# Side-chain swaps in an antibody Fv against a carboxypeptidase regulatory-like domain-containing protein

The target is a carboxypeptidase regulatory-like domain-containing protein from *Anatilimnocola aggregata*.

Target sequence: MYSRLAICVVLTWTTTIFSGCGNGVAQPEFATLHPVSGKLVRAGAPVAGGSLRFVPLSDQPEFNFNSIVEEDGSFRLTTVRTTDTRGERRPGAPAGEYSVIYYPVVVDQTVSNSEPVTLPQTVTIEANDNQIKLELPVDKPT

Starting Fv, numbered sequentially along each chain: VH: EVQLQESGPSLVKPSQTLSLTCSVTGDSVTSYRWSWIRKFPGNKLEYMGYINLFDVTYYHPSLKSRISITRDTSKNQHYLQLSSVTTEDTATYYCANQGFHYWGEGTLVTVSA VL: DIVLTQSPATLSVTPGDSVSLSCRASQSVNSNLHWYQQKSHESPRLLIKYASQRLSGIPSRFSGSGSGTDFTLSINSVETEDFGMYFCQQFKVLPPTFGGGTKLEIK

Co-folded model of the target and the binder:
């Protein structure tokens, strides 16, 4: 059942405003986010383009943690809510352990996916500034 | 069986933000990626970008500073926002599923003072 | 960006004629090229993938050929329903780009 109704809940007396006004669902609060940036390489060379998805080992279905990979291989992780029509992206991610998936950019829009690659090791995000070097495997079957 | 429909204002003033909604029926859980494409007067097509079911996006480099593609999983909807529009953003805007077998009907957006 | 040049810009034919539409890329795109049809007041329709692979449901009178920089869409025995715009699109190099289109119109 799809909901097309937007229900805005406004508490005018206390000046409290619920997040998510305009889409009918109160938006979850962001946890404390810590800066996460780094470089993606393969065989010592920067990987240009695509995206990274950080999948927390703890279940957090209300959030996605991802980044675009720039032409020089650099990335900066952001957190976004899965239900926020405004698409607010906040820099960083919660501290914890993450599995990392690389999504090559989909150049051919007519295919379903361009074969995402799960990195072999997890990444720990600390409660501080994180500078992370990520490495794609070099032995990929054709 | 998949149906896509674009909706939003047909007239936007320069410097404002163009905002469109793509509503999807009949394929709420099987599609992986949703695209936005626009067609300018004179029949020029431009691929604008995509969003996947994990909110991973790609944007055309010329639009990267002005474009936002978002989604709401509870509504099976995808959204296009294009900020700081000019008359050169006047176009028919389409959304399409992965595979490009299904396109919305398109919505004409005119940017005019 | 890879520029796709489609020629002719307009092709006027009588139903029953056979035609060829050209798409030329500014650099090699191997076989990473799609063809679309768009009729008046309709959305684009994907016809041919990977230069030569006709999609299910597309009439056999449509065929694609070529690789590298030179590509052709052929329509054998044009039918009245075939009139409209035809676009090529490359998908080898980002950003993906479209050709300017060929208008197929009744003579």

All structures and outcomes described here are computed predictions, not experimental measurements.

## Heavy S28T, N52R and D55N

Heavy Ser28 has no steady target contact, and heavy Asn52 only grazes target Tyr103. Heavy Asp55 hydrogen-bonds to target Asn64, Asn66 and Arg89 and lies against Val80. With these swaps, the Fv is predicted to bind far worse. No reliable pose emerges, and either the bulky arginine or the loss of aspartate's charge could be responsible.

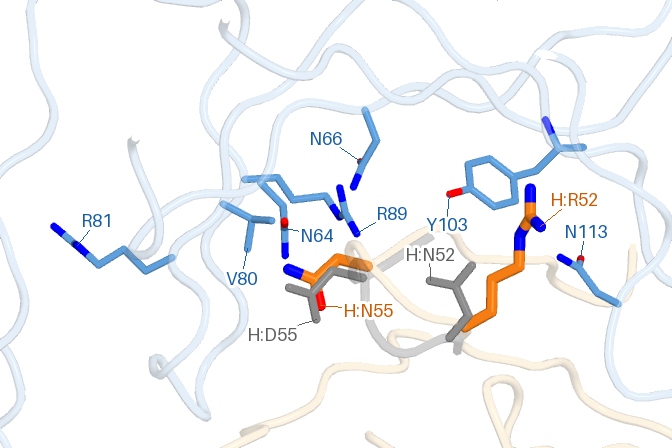
Heavy D55N and N52R overlaid on the parent pose near target Asn64, Asn66, Arg89 and Tyr103, with old side chains gray, new ones orange and target residues blue. Only one of the repeated predictions is pictured each time, with dashes for its possible hydrogen bonds; the discussion ignores those that don't recur across predictions.

## Heavy S28Y, Y50T and F100N

Heavy Ser28 is again swapped, now alongside heavy Tyr50, which packs against target Val106 and hydrogen-bonds to its backbone, and heavy Phe100, which meets target Gln109 and Thr110. The combination is expected to reduce affinity sharply. Its pose is uncertain; removing both aromatic rings may leave this target loop poorly supported.

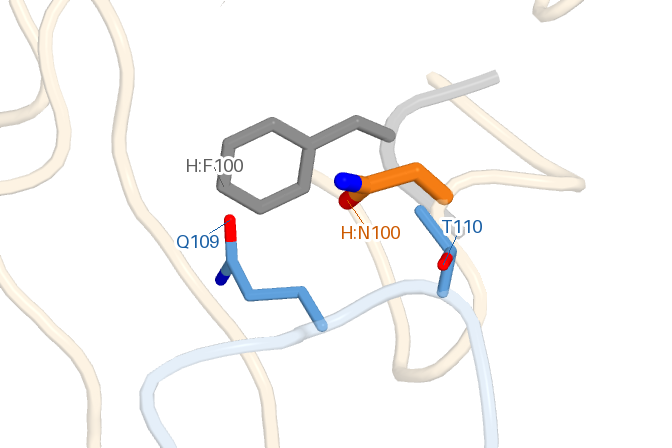
Heavy F100N beside target Gln109 and Thr110.

## Light F91V

Light Phe91 rests against target Val107 and Asp108. Valine here is predicted to bind much worse. The complex cannot be placed reliably, though one possibility is that this version of the interface depends on the larger side chain.

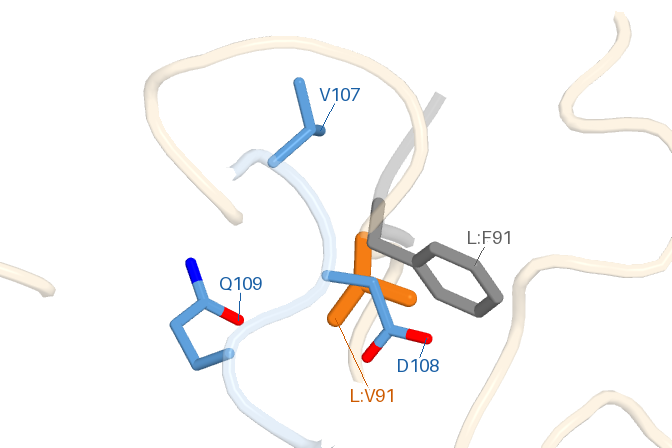
Light F91V overlaid on the parent pose near target Val107, Asp108 and Gln109.

## Heavy R33Y

In CDR-H1, heavy Arg33 contacts target Val106 and hydrogen-bonds to the backbone of Gln109 and Val111. The tyrosine design is predicted to bind worse. It has no dependable pose, but tyrosine probably cannot match arginine's flexible reach and multiple hydrogen-bond donors.

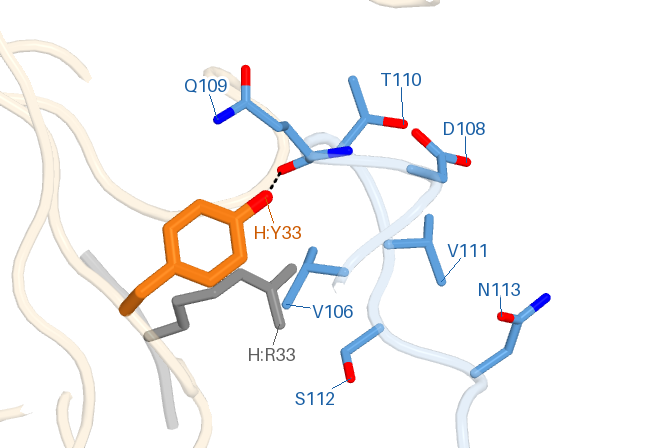
Heavy R33Y with target Val106, Gln109 and Val111.

## Light L94W

Light Leu94, in CDR-L3, touches target Val105 and Val107. Tryptophan is expected to enhance affinity greatly, and this design becomes the parent sequence. The indole keeps those contacts and adds Val106, suggesting that a broad ring covers this hydrophobic stretch more fully. CDR-H2 contacts also shift, with heavy Thr57 gaining a backbone hydrogen bond to target Ser51.

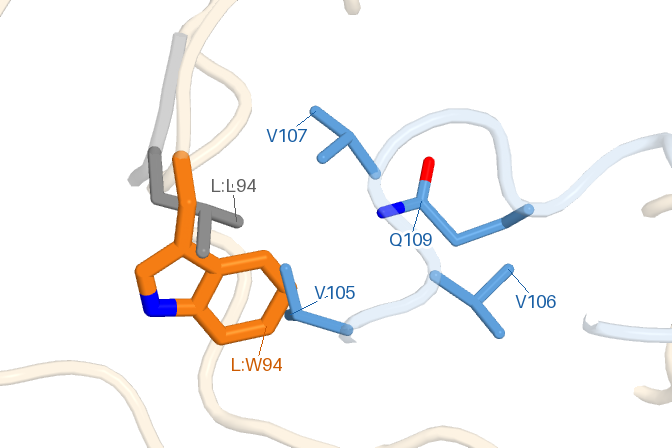
Light L94W beside target Val105, Val106 and Val107.

## Light H34F

Light His34 hydrogen-bonds to target Asp108 and Thr110. A large drop in affinity is predicted with phenylalanine. No trustworthy pose is available, but a ring without nitrogens cannot make those bonds and would probably leave the polar partners unsatisfied.

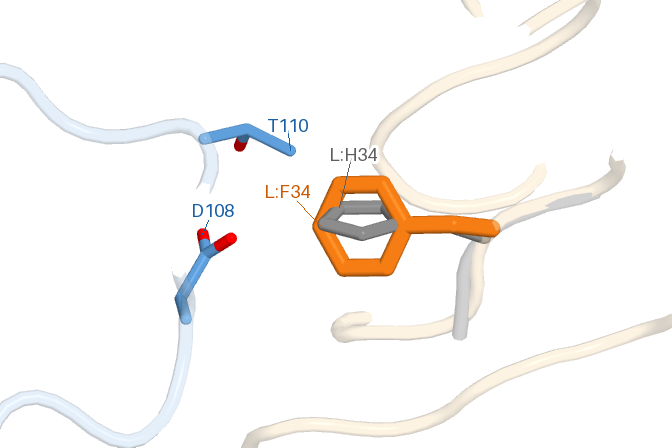
Light H34F overlaid on the parent pose near target Asp108 and Thr110.

## Heavy F54L

Heavy Phe54 packs against target Arg53, while its backbone hydrogen-bonds to Asn64 and Asn66. The leucine design is predicted to bind far worse. Its placement is unresolved; a flat aromatic face may suit the arginine better than a branched aliphatic group does.

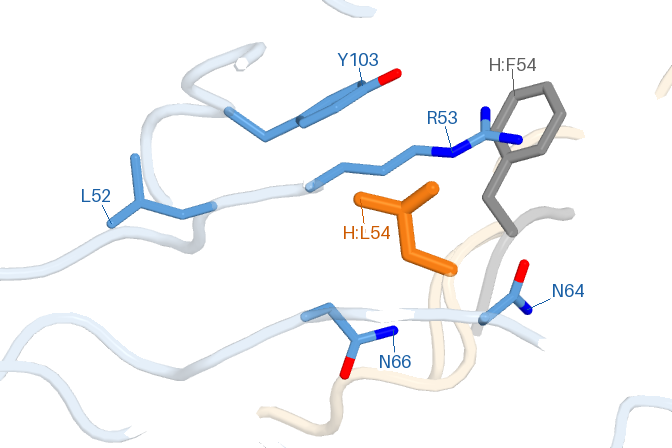
Heavy F54L with target Arg53, Asn64 and Asn66.

## Heavy F54Y and T57V

This design alters heavy Phe54, beside target Arg53, together with heavy Thr57, whose backbone bonds to target Ser51. The pair is expected to enhance affinity and joins the parent sequence. Both new residues retain their predecessors' contacts, and heavy Val56 regains target Asn66. The result fits an aromatic preference at heavy 54, but the contacts do not explain the gain or assign it to either swap.

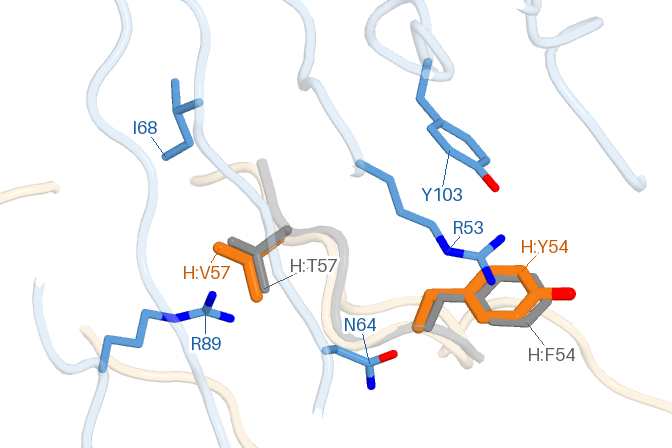
Heavy F54Y and T57V near target Arg53, Asn64, Ile68 and Arg89.

## Heavy V56I and Y58F with light F91V

Heavy Val56 touches target Asn66. Heavy Tyr58 contacts target Gly50, Ile68 and Val105 and hydrogen-bonds to the Gly50 backbone, while light Phe91 meets target Val107 and Asp108. Predicted to bind better, this design becomes the parent sequence.

Heavy Ile56 reaches target Ser51 and Tyr103 as well as Asn66, and heavy Phe58 keeps Gly50 and Val105 without the hydrogen bond. Fuller packing on the target's strands may help, although no swap is isolated. Light Val91 preserves the phenylalanine's contacts. Its earlier setback therefore seems to depend on context, perhaps offset here by light Trp94 or the CDR-H2 swaps.

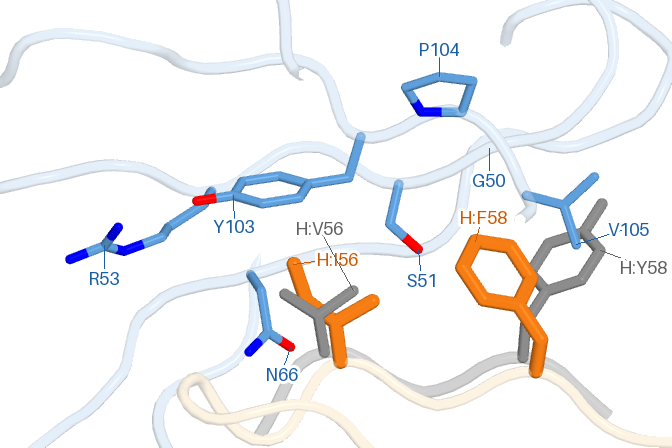
Heavy Y58F and V56I with target Gly50, Ser51, Asn66, Tyr103 and Val105.

## Light K92D

Light Lys92 only brushes target Val107. Reversing its charge leaves predicted affinity about the same, and the parent sequence keeps lysine. Aspartate makes equally slight contact, so this position appears peripheral.

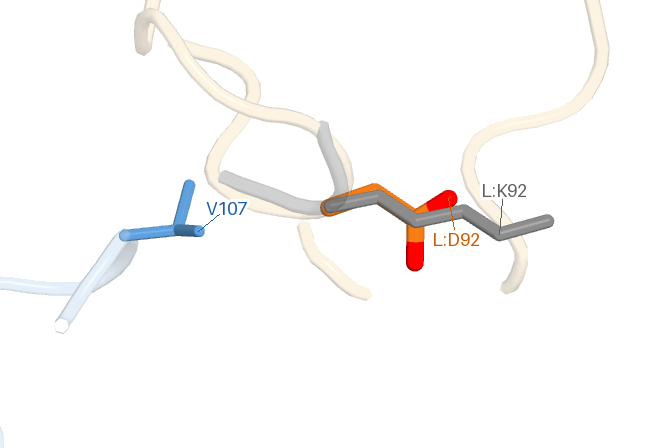
Light K92D near target Val107.

## Heavy Y50K and light Y50N

Heavy Tyr50 bonds to the target Val106 backbone and packs against Val106 and Gln109; light Tyr50 packs against and hydrogen-bonds to target Asp108. Replacing both is expected to reduce affinity substantially. Heavy Lys50 keeps the hydrogen bond but loses the packing, light Asn50 scarcely reaches Asp108, and heavy Arg33 loses its bond to Gln109. The hydrogen bond alone apparently cannot make up for the missing rings.

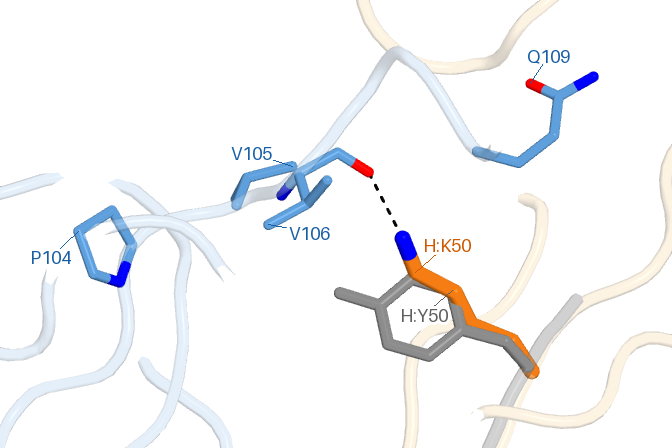
Heavy Y50K with target Val106 and Gln109.

## Heavy Y50W

Here the only swap is at heavy Tyr50, the partner of target Val106 and Gln109. The Fv is predicted to bind much worse. Tryptophan makes little contact with Val106 and no bond to its backbone, and the bond from heavy Arg33 to Gln109 again disappears. Aromaticity seems insufficient without tyrosine's shape and hydroxyl.

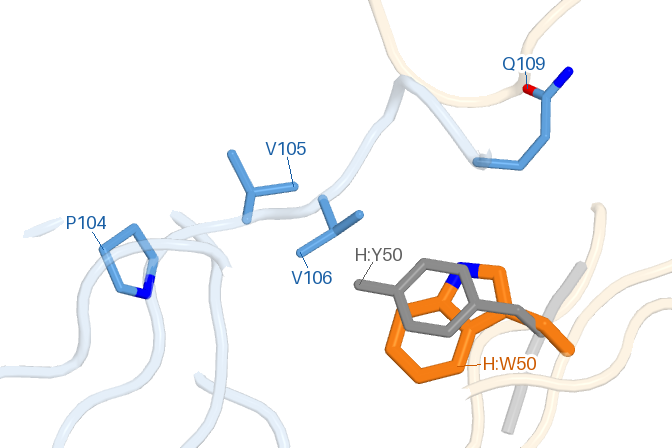
Heavy Y50W with target Val106 and Gln109.

## Heavy S35D and Y50I with light V91R

Heavy Ser35 grazes target Gln109, heavy Tyr50 holds Val106 and Gln109, and light Val91 contacts Val107 and Asp108. Together, the swaps are expected to reduce affinity markedly. Heavy Asp35 gains a hydrogen bond to Gln109 and light Arg91 a salt bridge to Asp108, but heavy Ile50 loses Val106. That loss, or the cost of burying new charges, may outweigh the added bonds.

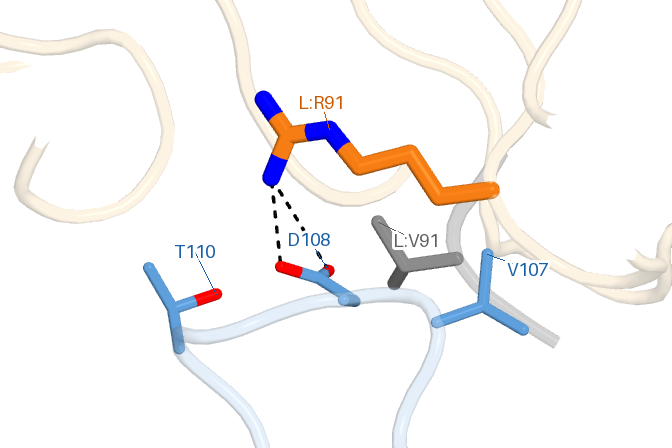
Light V91R with target Val107, Asp108 and Thr110.

## Heavy Y50W and F100V with light V91T

Heavy Tyr50 and Phe100 both pack against target Gln109, with Tyr50 also holding Val106; light Val91 touches Val107 and Asp108. This design is predicted to bind far worse. Heavy Trp50 and Val100 make only faint contact, and light Thr91 trades Val107 for Gln109. Y50W alone could explain the decline, leaving the other swaps' effects unclear.

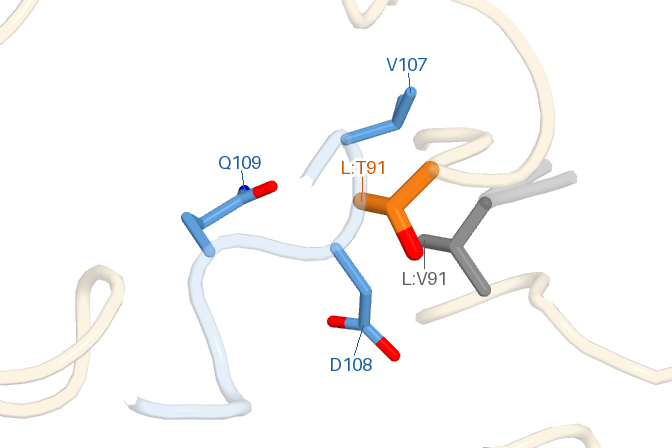
Light V91T with target Val107, Asp108 and Gln109.

## The best design and what the target favors

The best design carries heavy F54Y, V56I, T57V and Y58F with light F91V and L94W. It has a confidently modelled interface and is predicted to bind far better than the starting Fv.

Final sequence: VH: EVQLQESGPSLVKPSQTLSLTCSVTGDSVTSYRWSWIRKFPGNKLEYMGYINLYDIVFYHPSLKSRISITRDTSKNQHYLQLSSVTTEDTATYYCANQGFHYWGEGTLVTVSA VL: DIVLTQSPATLSVTPGDSVSLSCRASQSVNSNLHWYQQKSHESPRLLIKYASQRLSGIPSRFSGSGSGTDFTLSINSVETEDFGMYFCQQVKVWPPTFGGGTKLEIK

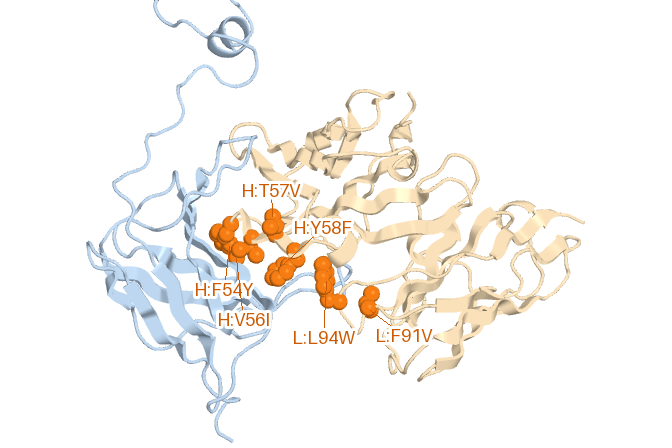
The final complex, with the target pale blue, the binder pale orange and side chains that differ from the start as orange spheres.

The predictions favor a binder that grips the target loop from Val105 to Ser112. Its valines suit tryptophan at light 94, while its backbone and polar side chains suit heavy Arg33, heavy Tyr50 and light His34. Heavy Phe100 and light Tyr50 appear worth keeping, though neither is swapped alone.

On the target's strands, the predictions favor an aromatic ring at heavy 54 against Arg53, with heavy Asp55 retained and hydrophobic residues at heavy 56 to 58, a pattern supported only in combination. Light 92 tolerates a charge reversal, whereas valine at light 91 depends on its surroundings. The swaps to avoid are those that replace heavy Tyr50, remove the ring at heavy 54 or sacrifice hydrogen bonds to the loop, even when they come with new polar contacts nearby.